Side-chain swaps in a minibinder for 6-carboxy-5,6,7,8-tetrahydropterin synthase

Target, bacterial 6-carboxy-5,6,7,8-tetrahydropterin synthase: MQIYKEFRFEAAHFLPSAPPGSPNSRVHGHSFRARIVIDGEPGPKTGYIFHFDELAAALADTEDALDHRMLNEIDGLEAPTLERIAMWIWNRLANRIPGLAQVEVHRDSCNEGCIYRGPAPETRLAAE

Starting binder: DDDDDDDDEDFESDEEKKEYVRKYLAAHEKELEKKGIDTSGFSFDPLRNPRRFVRFIKWLLKRL

Co-folded model of the target and the binder:
Amino acid sequence: MQIYKEFRFEAAHFLPSAPPGSPNSRVHGHSFRARIVIDGEPGPKTGYIFHFDELAAALADTEDALDHRMLNEIDGLEAPTLERIAMWIWNRLANRIPGLAQVEVHRDSCNEGCIYRGPAPETRLAAE
Amino acid sequence: DDDDDDDDEDFESDEEKKEYVRKYLAAHEKELEKKGIDTSGFSFDPLRNPRRFVRFIKWLLKRL
């Protein structure tokens, strides 16, 4: 069973590896929508997978770190593609949110986004 | 929270919100481009507050 919460932020970026003179080589900004998905089973006493107030607090902290920022100036976001923004959000939240299943980062006005499900689970071959 | 709701009440449509942002970018295009900002590269989501987005652009302009 999955629950989710979203947050939104505006941030600026450029891609250092983009060809000089290309649109991505210069600073520009976007509205972003992030979705955080948690997988689990409702607690037998609580009825919740994860308390939405705690989820809201974790997302507010993450939003504050990204909103009204030059992403390139954030540690770990020096080359901030959608994929890297999603991974950065995952890494910030993974220690705080048991059952973190998915981070999505969208540019809805561009009809594009990234869906990140964390580090690929090792495909367990017959282990020793 | 309440401030975001109040800001949105001045706009009747998503197109009006987008136009507010576009007018600001056009009016300041030379100054933004001089700072290395690509005015054509911005994307605004009309579910967001357009005044807040313009404040973000103003912040960016002062920073660069």
């Amino acid at each position: 069973m999955q629950i989710y919460k979203e947050f939104r932020f505006e941030a600026a970026h450029f891609l250092p590896s983009a060809p000089p003179g290309s649109p991505n080589s210069r600073v520009h900004g976007h509205s972003f929508r992030a979705r955080i998905v948690i997988d689990g089973e409702p607690g037998p006493k609580t009825g919740y997978i994860f308390h939405f107030d705690e989820l809201a607090a974790a997302l507010a902290d993450t939003e504050d770190a990204l909103d009204h920022r030059m992403l390139n100036e954030i540690d770990g976001l020096e080359a901030p593609t959608l994929e890297r923004i999603a991974m950065w959000i995952w890494n910030r939240l993974a220690n705080r949110i048991p059952g973190l299943a998915q981070v999505e980062v969208h540019r809805d006005s561009c009809n594009e986004g990234c869906i990140y499900r964390g580090p690929a689970p090792e495909t367990r071959l017959a282990a020793e | 929270d309440d401030d975001d709701d109040d800001d949105d009440e001045d706009f009747e449509s998503d197109e009006e919100k987008k136009e507010y942002v576009r007018k600001y970018l056009a009016a300041h295009e030379k100054e933004l481009e001089k700072k290395g900002i690509d005015t054509s590269g911005f994307s605004f989501d009309p579910l967001r507050n357009p005044r807040r987005f313009v404040r973000f652009i103003k912040w960016l302009l002062k920073r660069l």

All structures and outcomes described here were predicted by computation, and none was measured.

1. The first candidate, p.Arg52Leu + p.Leu64Met, ranked much worse than the starting design, which remained the template. Binder Arg52 had formed salt bridges with target Glu10 and Asp67, while Leu64 lay against target Val27. The candidate had no reliable placement on the target. Leucine cannot pair with acidic groups, a plausible cost, although the swaps were not separated.

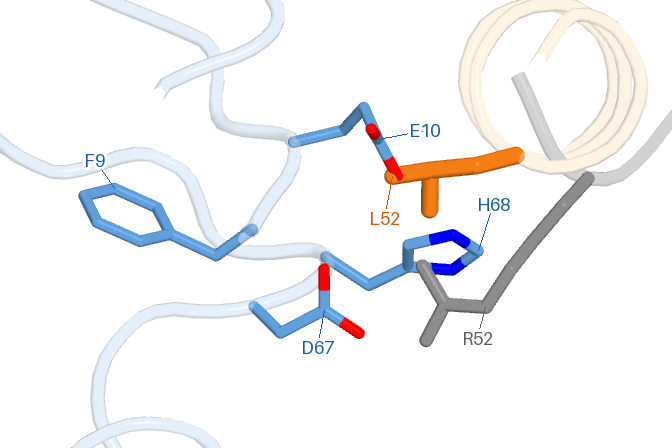
The p.Arg52Leu swap is overlaid on the earlier pose, with the old side chain gray, the new one orange, and target Glu10, Asp67 and His68 blue. The close-ups each come from a single predicted structure, whose polar contacts are dashed; the discussion ignores those that don't recur across predictions.

2. Predicted binding was much weaker with p.Ser43Leu + p.Arg52Ala + p.Leu60Arg + p.Arg63Glu, and the binding geometry was uncertain. Binder Ser43 lost the hydroxyl suited to hydrogen bonding with target His30 and Ser109, and position 52 lost its charge. Arg60 brought charge where leucine had met target Ala12 and Val27, and Glu63 replaced the partner of target Glu73 with a like charge. Any of these could have hurt.

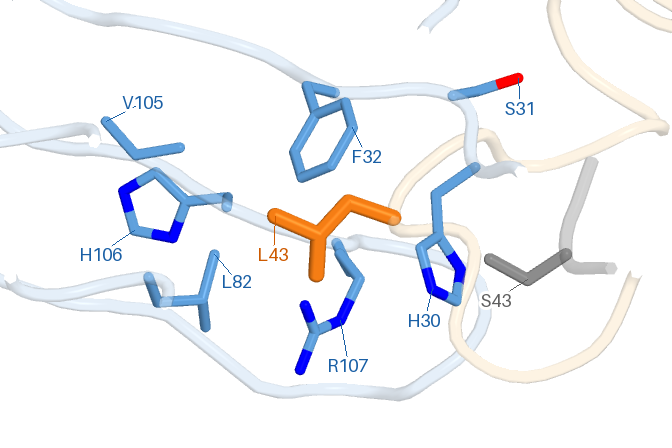
The p.Ser43Leu swap is overlaid on the earlier pose near target His30, Ser31 and Phe32.

3. The candidate p.Ile37Val + p.Arg48Glu + p.Arg52Leu + p.Phe56Val was a far poorer predicted binder, with no dependable pose. Both binder arginines had paired with target Glu10, so replacing them with an acid and a hydrocarbon probably spoiled the charge match. The valines also shortened side chains that had touched target Val27 (Ile37) and Glu10 through Ala12 (Phe56).

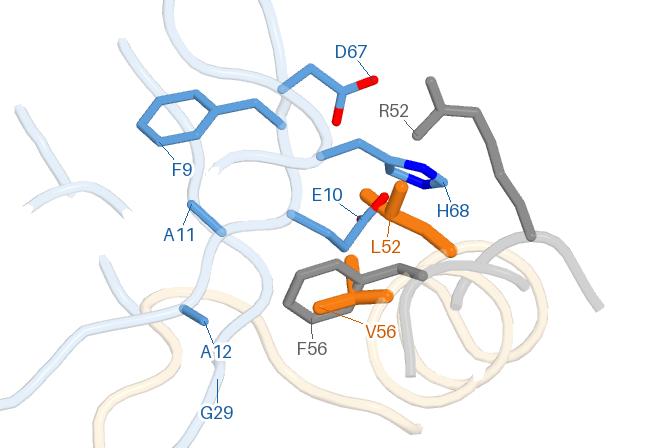
The p.Phe56Val + p.Arg52Leu swaps are overlaid on the earlier pose near target Glu10, Ala11, Asp67 and His68.

4. On its own, p.Phe42Arg ranked worse. The binder's phenyl ring had rested on target His28 and Gly29. The arginine variant could not be placed with confidence, suggesting that this surface suited a flat, nonpolar ring better than a flexible, charged chain.

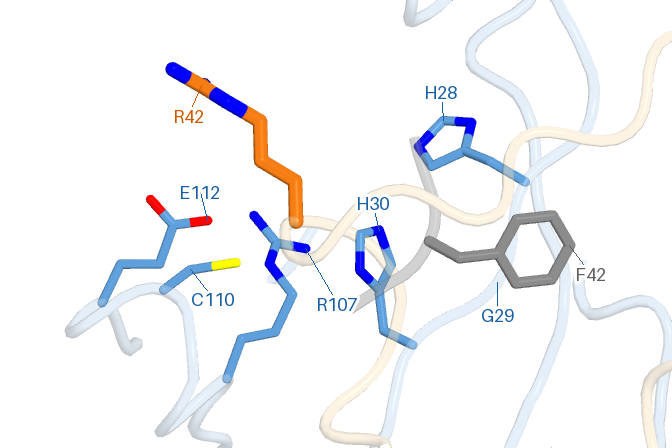
The p.Phe42Arg swap is overlaid on the earlier pose beside target His28, Gly29 and His30.

5. Together, p.Phe44Asn + p.Asp45Tyr + p.Arg55Thr + p.Arg63Lys were predicted to destabilize the complex, and its arrangement was unclear. Binder Phe44 and Arg55 had only grazed the target, and Lys63 kept the charge suited to target Glu73. Asp45 had made a backbone hydrogen bond to target Ser31 and lay near the like-charged target Asp108. These contacts offered no clear explanation.

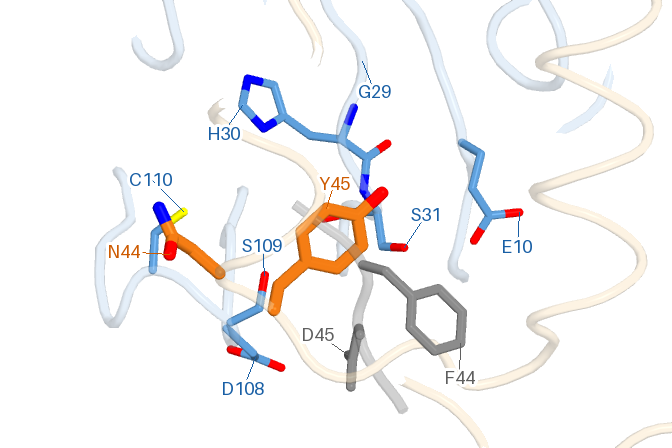
The p.Asp45Tyr + p.Phe44Asn swaps are overlaid on the earlier pose near target Ser31, Asp108 and Ser109.

6. With p.Asp38Ala, predicted binding was much stronger, and this candidate became the template. Like the aspartate, the binder's alanine touched target Arg26 and shared a backbone hydrogen bond with target Val27, but it also packed against target Pro23. A methyl group probably suited the nonpolar proline ring better than a carboxylate, which is costly to shield from water.

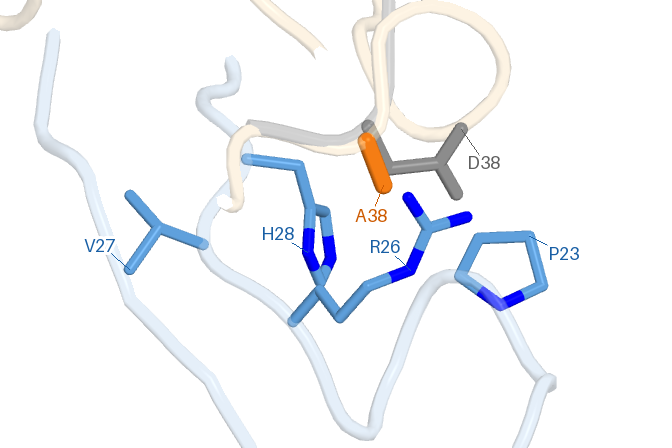
The p.Asp38Ala swap is shown with target Pro23, Arg26 and Val27.

7. Next, p.Ile37Gln + p.Ala38Leu ranked much worse and gave no trustworthy pose. Glutamine put a polar amide where binder Ile37 had met target Val27, and leucine added bulk where Ala38 had fitted against target Pro23 and Arg26. Lost hydrophobic contact, crowding or both may have been responsible.

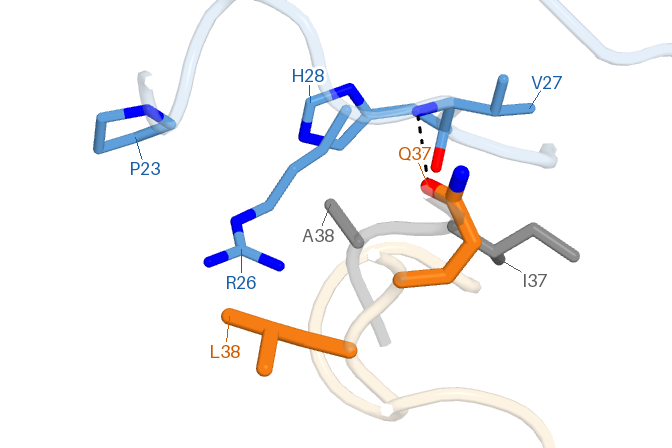
The p.Ala38Leu + p.Ile37Gln swaps are shown with target Pro23, Arg26 and Val27.

8. A far poorer predicted binder came from p.Gly36Ser + p.Phe42Tyr, whose placement was unresolved. Binder Gly36 had hydrogen-bonded to the backbone of target Val27, and serine permits fewer loop conformations than glycine. Tyrosine added a hydroxyl to the ring beside target His28 and Gly29. Either modest change might have disturbed the fit.

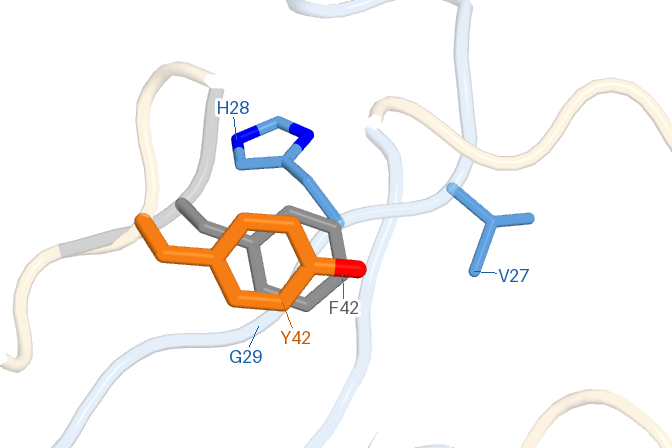
The p.Phe42Tyr swap is shown with target Val27, His28 and Gly29.

9. The pair p.Phe44Asp + p.Leu64Met made predicted binding much weaker, leaving the pose in doubt. Binder Phe44 had only brushed target Ser31 and Ser109, but an acid there might have been repelled by target Asp108. Methionine again replaced the leucine against target Val27, as in candidate 1, so its own effect remained unknown.

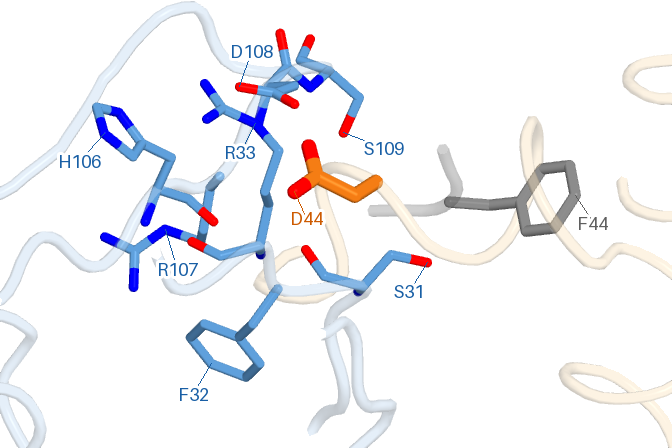
The p.Phe44Asp swap is overlaid on the earlier pose near target Ser31, Asp108 and Ser109.

10. The combination p.Arg52Lys + p.Phe56Asn + p.Leu60Val + p.Arg63Lys ranked far worse, without a convincing docked structure. The lysines preserved charge, but lysine lacks the broad guanidinium group with which binder Arg52 could engage target Glu10, Asp67 and His68. Asn56 and Val60 offered less nonpolar surface toward target Ala12, another possible cost.

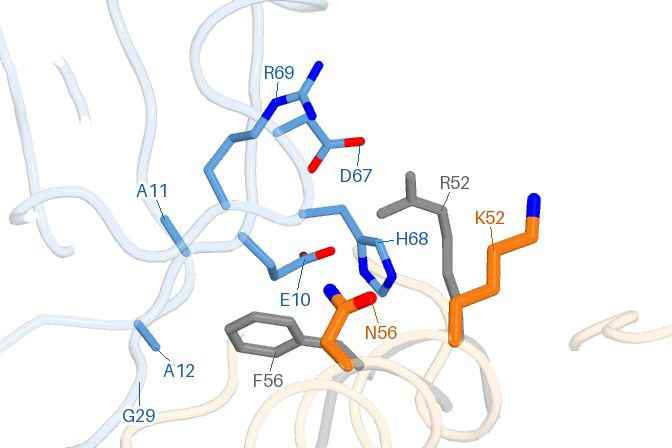
The p.Phe56Asn + p.Arg52Lys swaps are shown with target Glu10, Ala12, Asp67 and His68.

11. The swaps p.Arg55Lys + p.Phe56Leu were predicted to stabilize the complex, and both entered the template. Neither residue at binder position 55 held a steady target contact. Leu56 kept the packing on target Glu10, Ala11 and His68 but gave up Ala12 and Gly29. Binder Arg52 gained a backbone hydrogen bond to target His68, Phe53 reached target His30, and Trp59 shifted from target His68 toward Met70. The smaller leucine may have let the helix settle, though neither swap was tested alone.

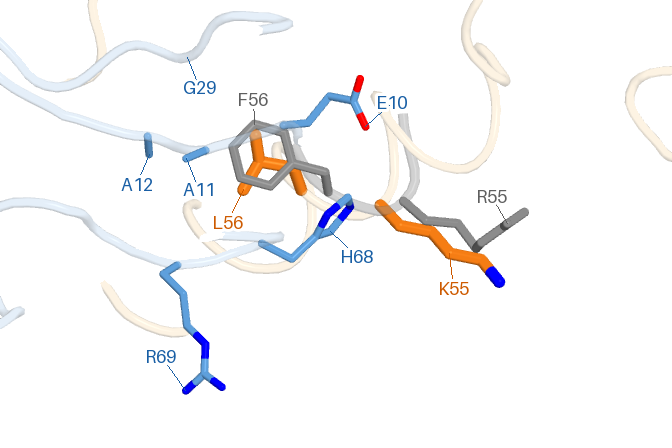
The p.Phe56Leu + p.Arg55Lys swaps are shown with target Glu10, Ala11 and His68.

12. Predicted binding was about the same with p.Phe44Tyr + p.Arg63Lys, which were not adopted. Binder Tyr44 remained at the fringe, and Lys63 preserved the salt bridge to target Glu73, suggesting that either positive residue could serve. Binder Leu47 and Arg48 gained contacts with target Arg8, while Gly36 lost its backbone bond to target Val27.

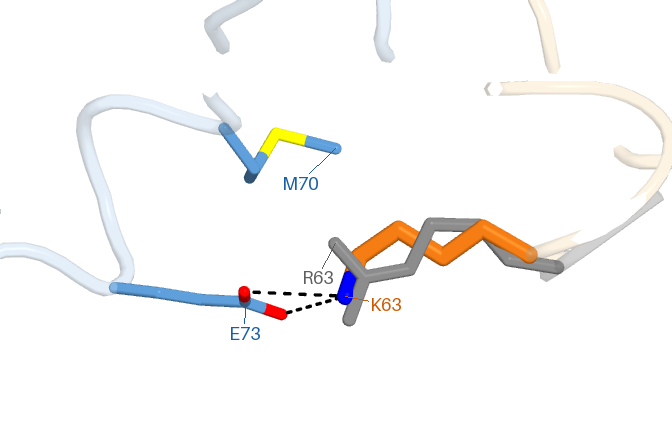
The p.Arg63Lys swap is shown with target Met70 and Glu73.

13. Tried on the current template, p.Phe42Arg ranked much worse. As in candidate 4, removing the binder ring from target His28 and Gly29 left no credible pose. The same single swap in different backgrounds strengthened the inference that charge and flexibility fitted poorly here.

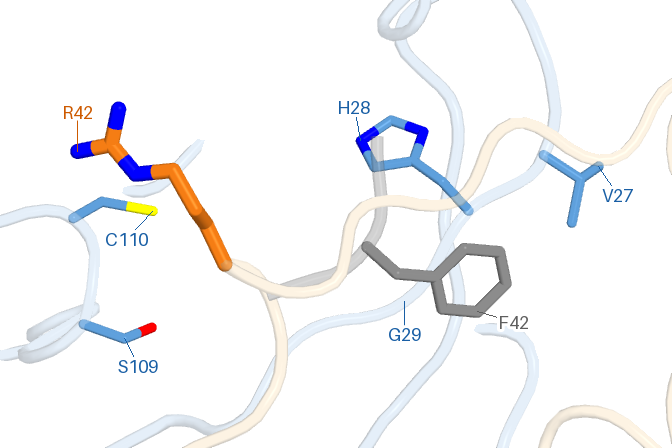
The p.Phe42Arg swap is overlaid on the earlier pose beside target Val27, His28 and Gly29.

14. The candidate p.Glu33Gln + p.Ile37Leu was a much poorer predicted binder. Neutral glutamine lost the salt bridge from binder position 33 to target Arg26. Leu37 still touched target Val27, but binder Ala38 left target Pro23 and Arg26, and Gly36 lost its backbone bond while Gly41 gained one to target Gly29. Lost charge or altered branching may have displaced the loop.

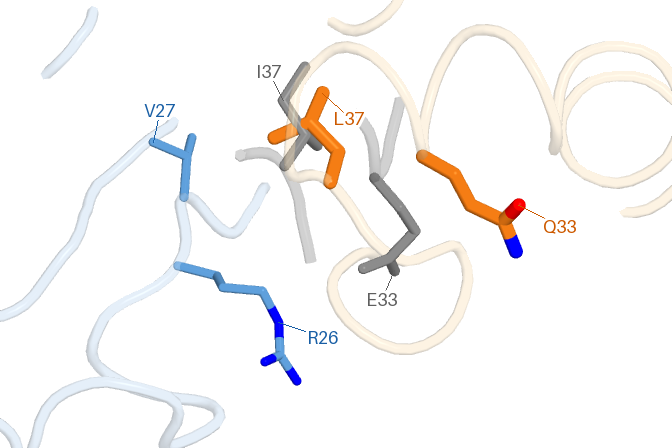
The p.Ile37Leu + p.Glu33Gln swaps are shown with target Arg26 and Val27.

15. Introducing p.Phe42Ile + p.Phe44Tyr was predicted to destabilize the complex greatly. Binder Ile42 touched target His28 but no longer Gly29. Binder Gly36 and Ile37 lost their contacts with target Val27, and Ser43 its hydrogen bond to target Ser109. Because Tyr44 had been tolerated in candidate 12, isoleucine was the likelier cause, suggesting that hydrophobicity alone could not replace the phenyl ring.

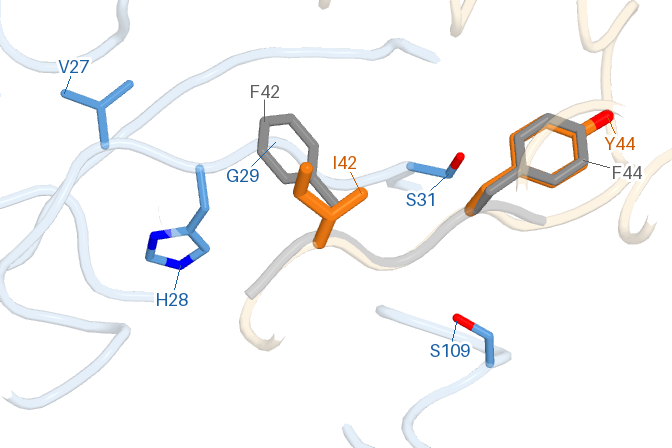
The p.Phe42Ile + p.Phe44Tyr swaps are shown with target His28, Gly29, Ser31 and Ser109.

16. Predicted binding became far weaker with p.Ala38Val + p.Ser40Arg + p.Arg48Lys + p.Arg52Gln. Binder Val38 added packing on target His28, and Arg40 lay against target Pro23. However, Lys48 lost the salt bridge to target Glu10, and Gln52 lost that to target Asp67, keeping only a backbone bond to target His68. The missing charge pairs may have outweighed the extra packing.

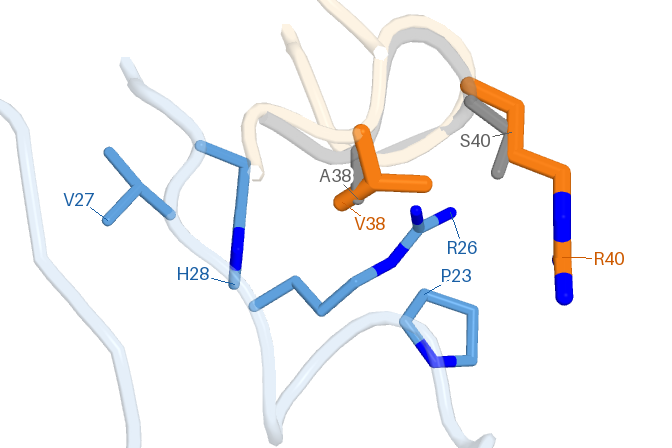
The p.Ala38Val + p.Ser40Arg swaps are shown with target Pro23, Arg26 and His28.

17. The set p.Gly41Ala + p.Leu47Lys + p.Arg48His + p.Arg63Lys ranked better and became the template. Binder Ala41 packed against target Pro23 and His28, which glycine had only skimmed. His48 exchanged the salt bridge to target Glu10 for a hydrogen bond, extended its packing from target Arg8 and Glu10 to Ser31 and Phe32, and hydrogen-bonded to the Phe32 backbone. Its compact, polar ring seemed well suited to these strands. Lys63 kept target Glu73 and added Met70, Lys47 stayed peripheral, and the Gly36 backbone bond disappeared. No swap could be credited separately.

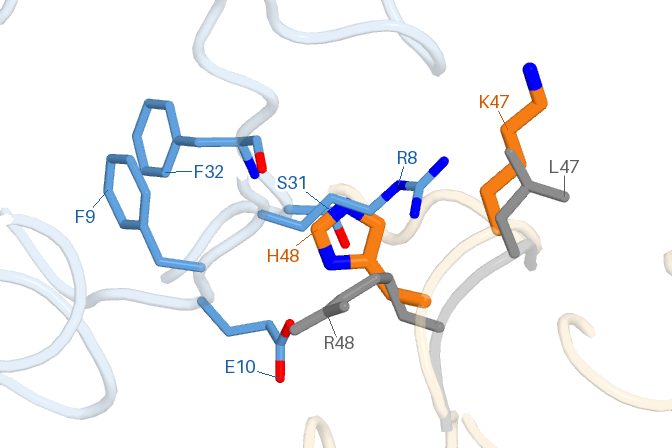
The p.Arg48His + p.Leu47Lys swaps are shown with target Arg8, Glu10, Ser31 and Phe32.

18. The swap p.Lys47Asn left the ranking essentially unchanged and was not kept. Both binder side chains made only glancing contact with target Arg8, so the charge at this position apparently mattered little.

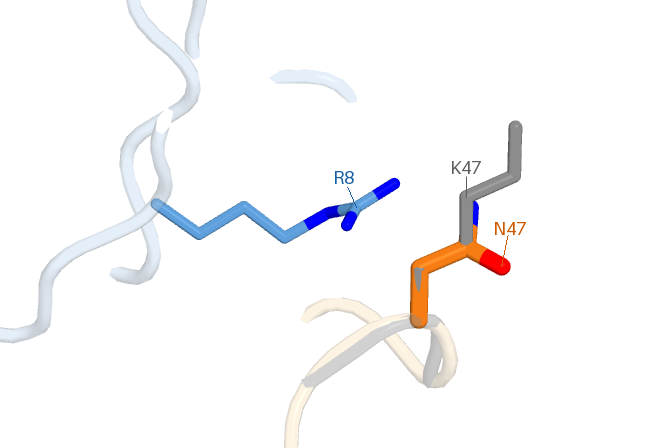
The p.Lys47Asn swap is shown beside target Arg8.

19. With p.Ser43His + p.His48Gln, predicted binding was weaker. Binder His43 retained the backbone bonds to target Gly29 and Ser31, but traded serine's hydrogen bonds to target His30 and Ser109 for packing on His30 and Cys110. Gln48 kept only packing on target Arg8 and Glu10, and binder Arg52 lost its salt bridge to Glu10 and a hydrogen bond to target His68. The thinner polar network probably explained the decline.

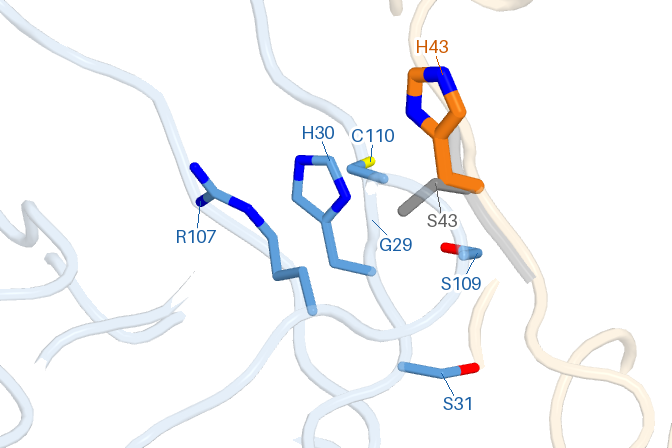
The p.Ser43His swap is shown with target His30, Ser31, Ser109 and Cys110.

The best design was candidate 17, which ranked far better than the start and had a confidently predicted interface. It carried p.Asp38Ala + p.Gly41Ala + p.Leu47Lys + p.Arg48His + p.Arg55Lys + p.Phe56Leu + p.Arg63Lys.

Final binder: DDDDDDDDEDFESDEEKKEYVRKYLAAHEKELEKKGIATSAFSFDPKHNPRRFVKLIKWLLKKL

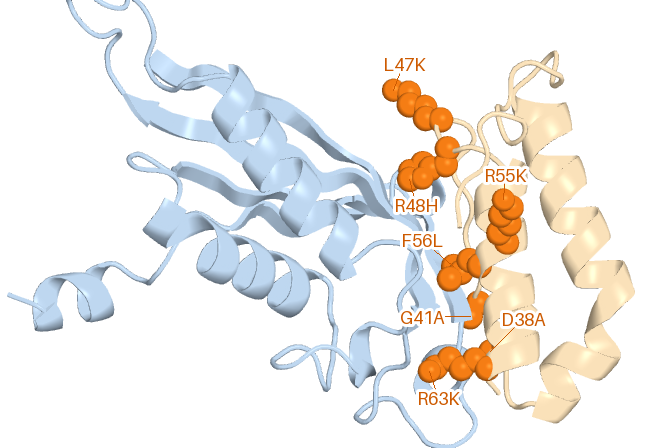
The final complex is shown with the target pale blue, the binder pale orange, and side chains that differ from the start as orange spheres.

Against this target, the predictions favored a binder loop that followed target Arg26 through Ser31 closely, secured by backbone hydrogen bonds from binder positions 38 and 43. The clearest evidence supported alanine over aspartate at binder position 38, beside target Pro23, and phenylalanine at 42, against target His28 and Gly29. Evidence from combined swaps supported binder Glu33 opposite target Arg26, Ile37 on Val27, a small Ala41 near Pro23, and the Ser43 hydroxyl toward His30 and Ser109.

Around target Glu10, Asp67 and His68, the predictions favored histidine at binder position 48, arginine at 52 and a medium-sized hydrophobe, leucine, at 56. Binder Phe53, Trp59, Leu60 and Leu64 supplied further packing, and either arginine or lysine at 63 paired with target Glu73. Binder positions 47 and 55 made little contact.

The predictions argued most directly against arginine at binder position 42. Replacing Arg52, enlarging Ala38 or neutralizing Glu33 also accompanied poorer predicted binding, though always alongside other swaps. Added packing was not favored when salt bridges or hydrogen bonds were lost with little to replace them.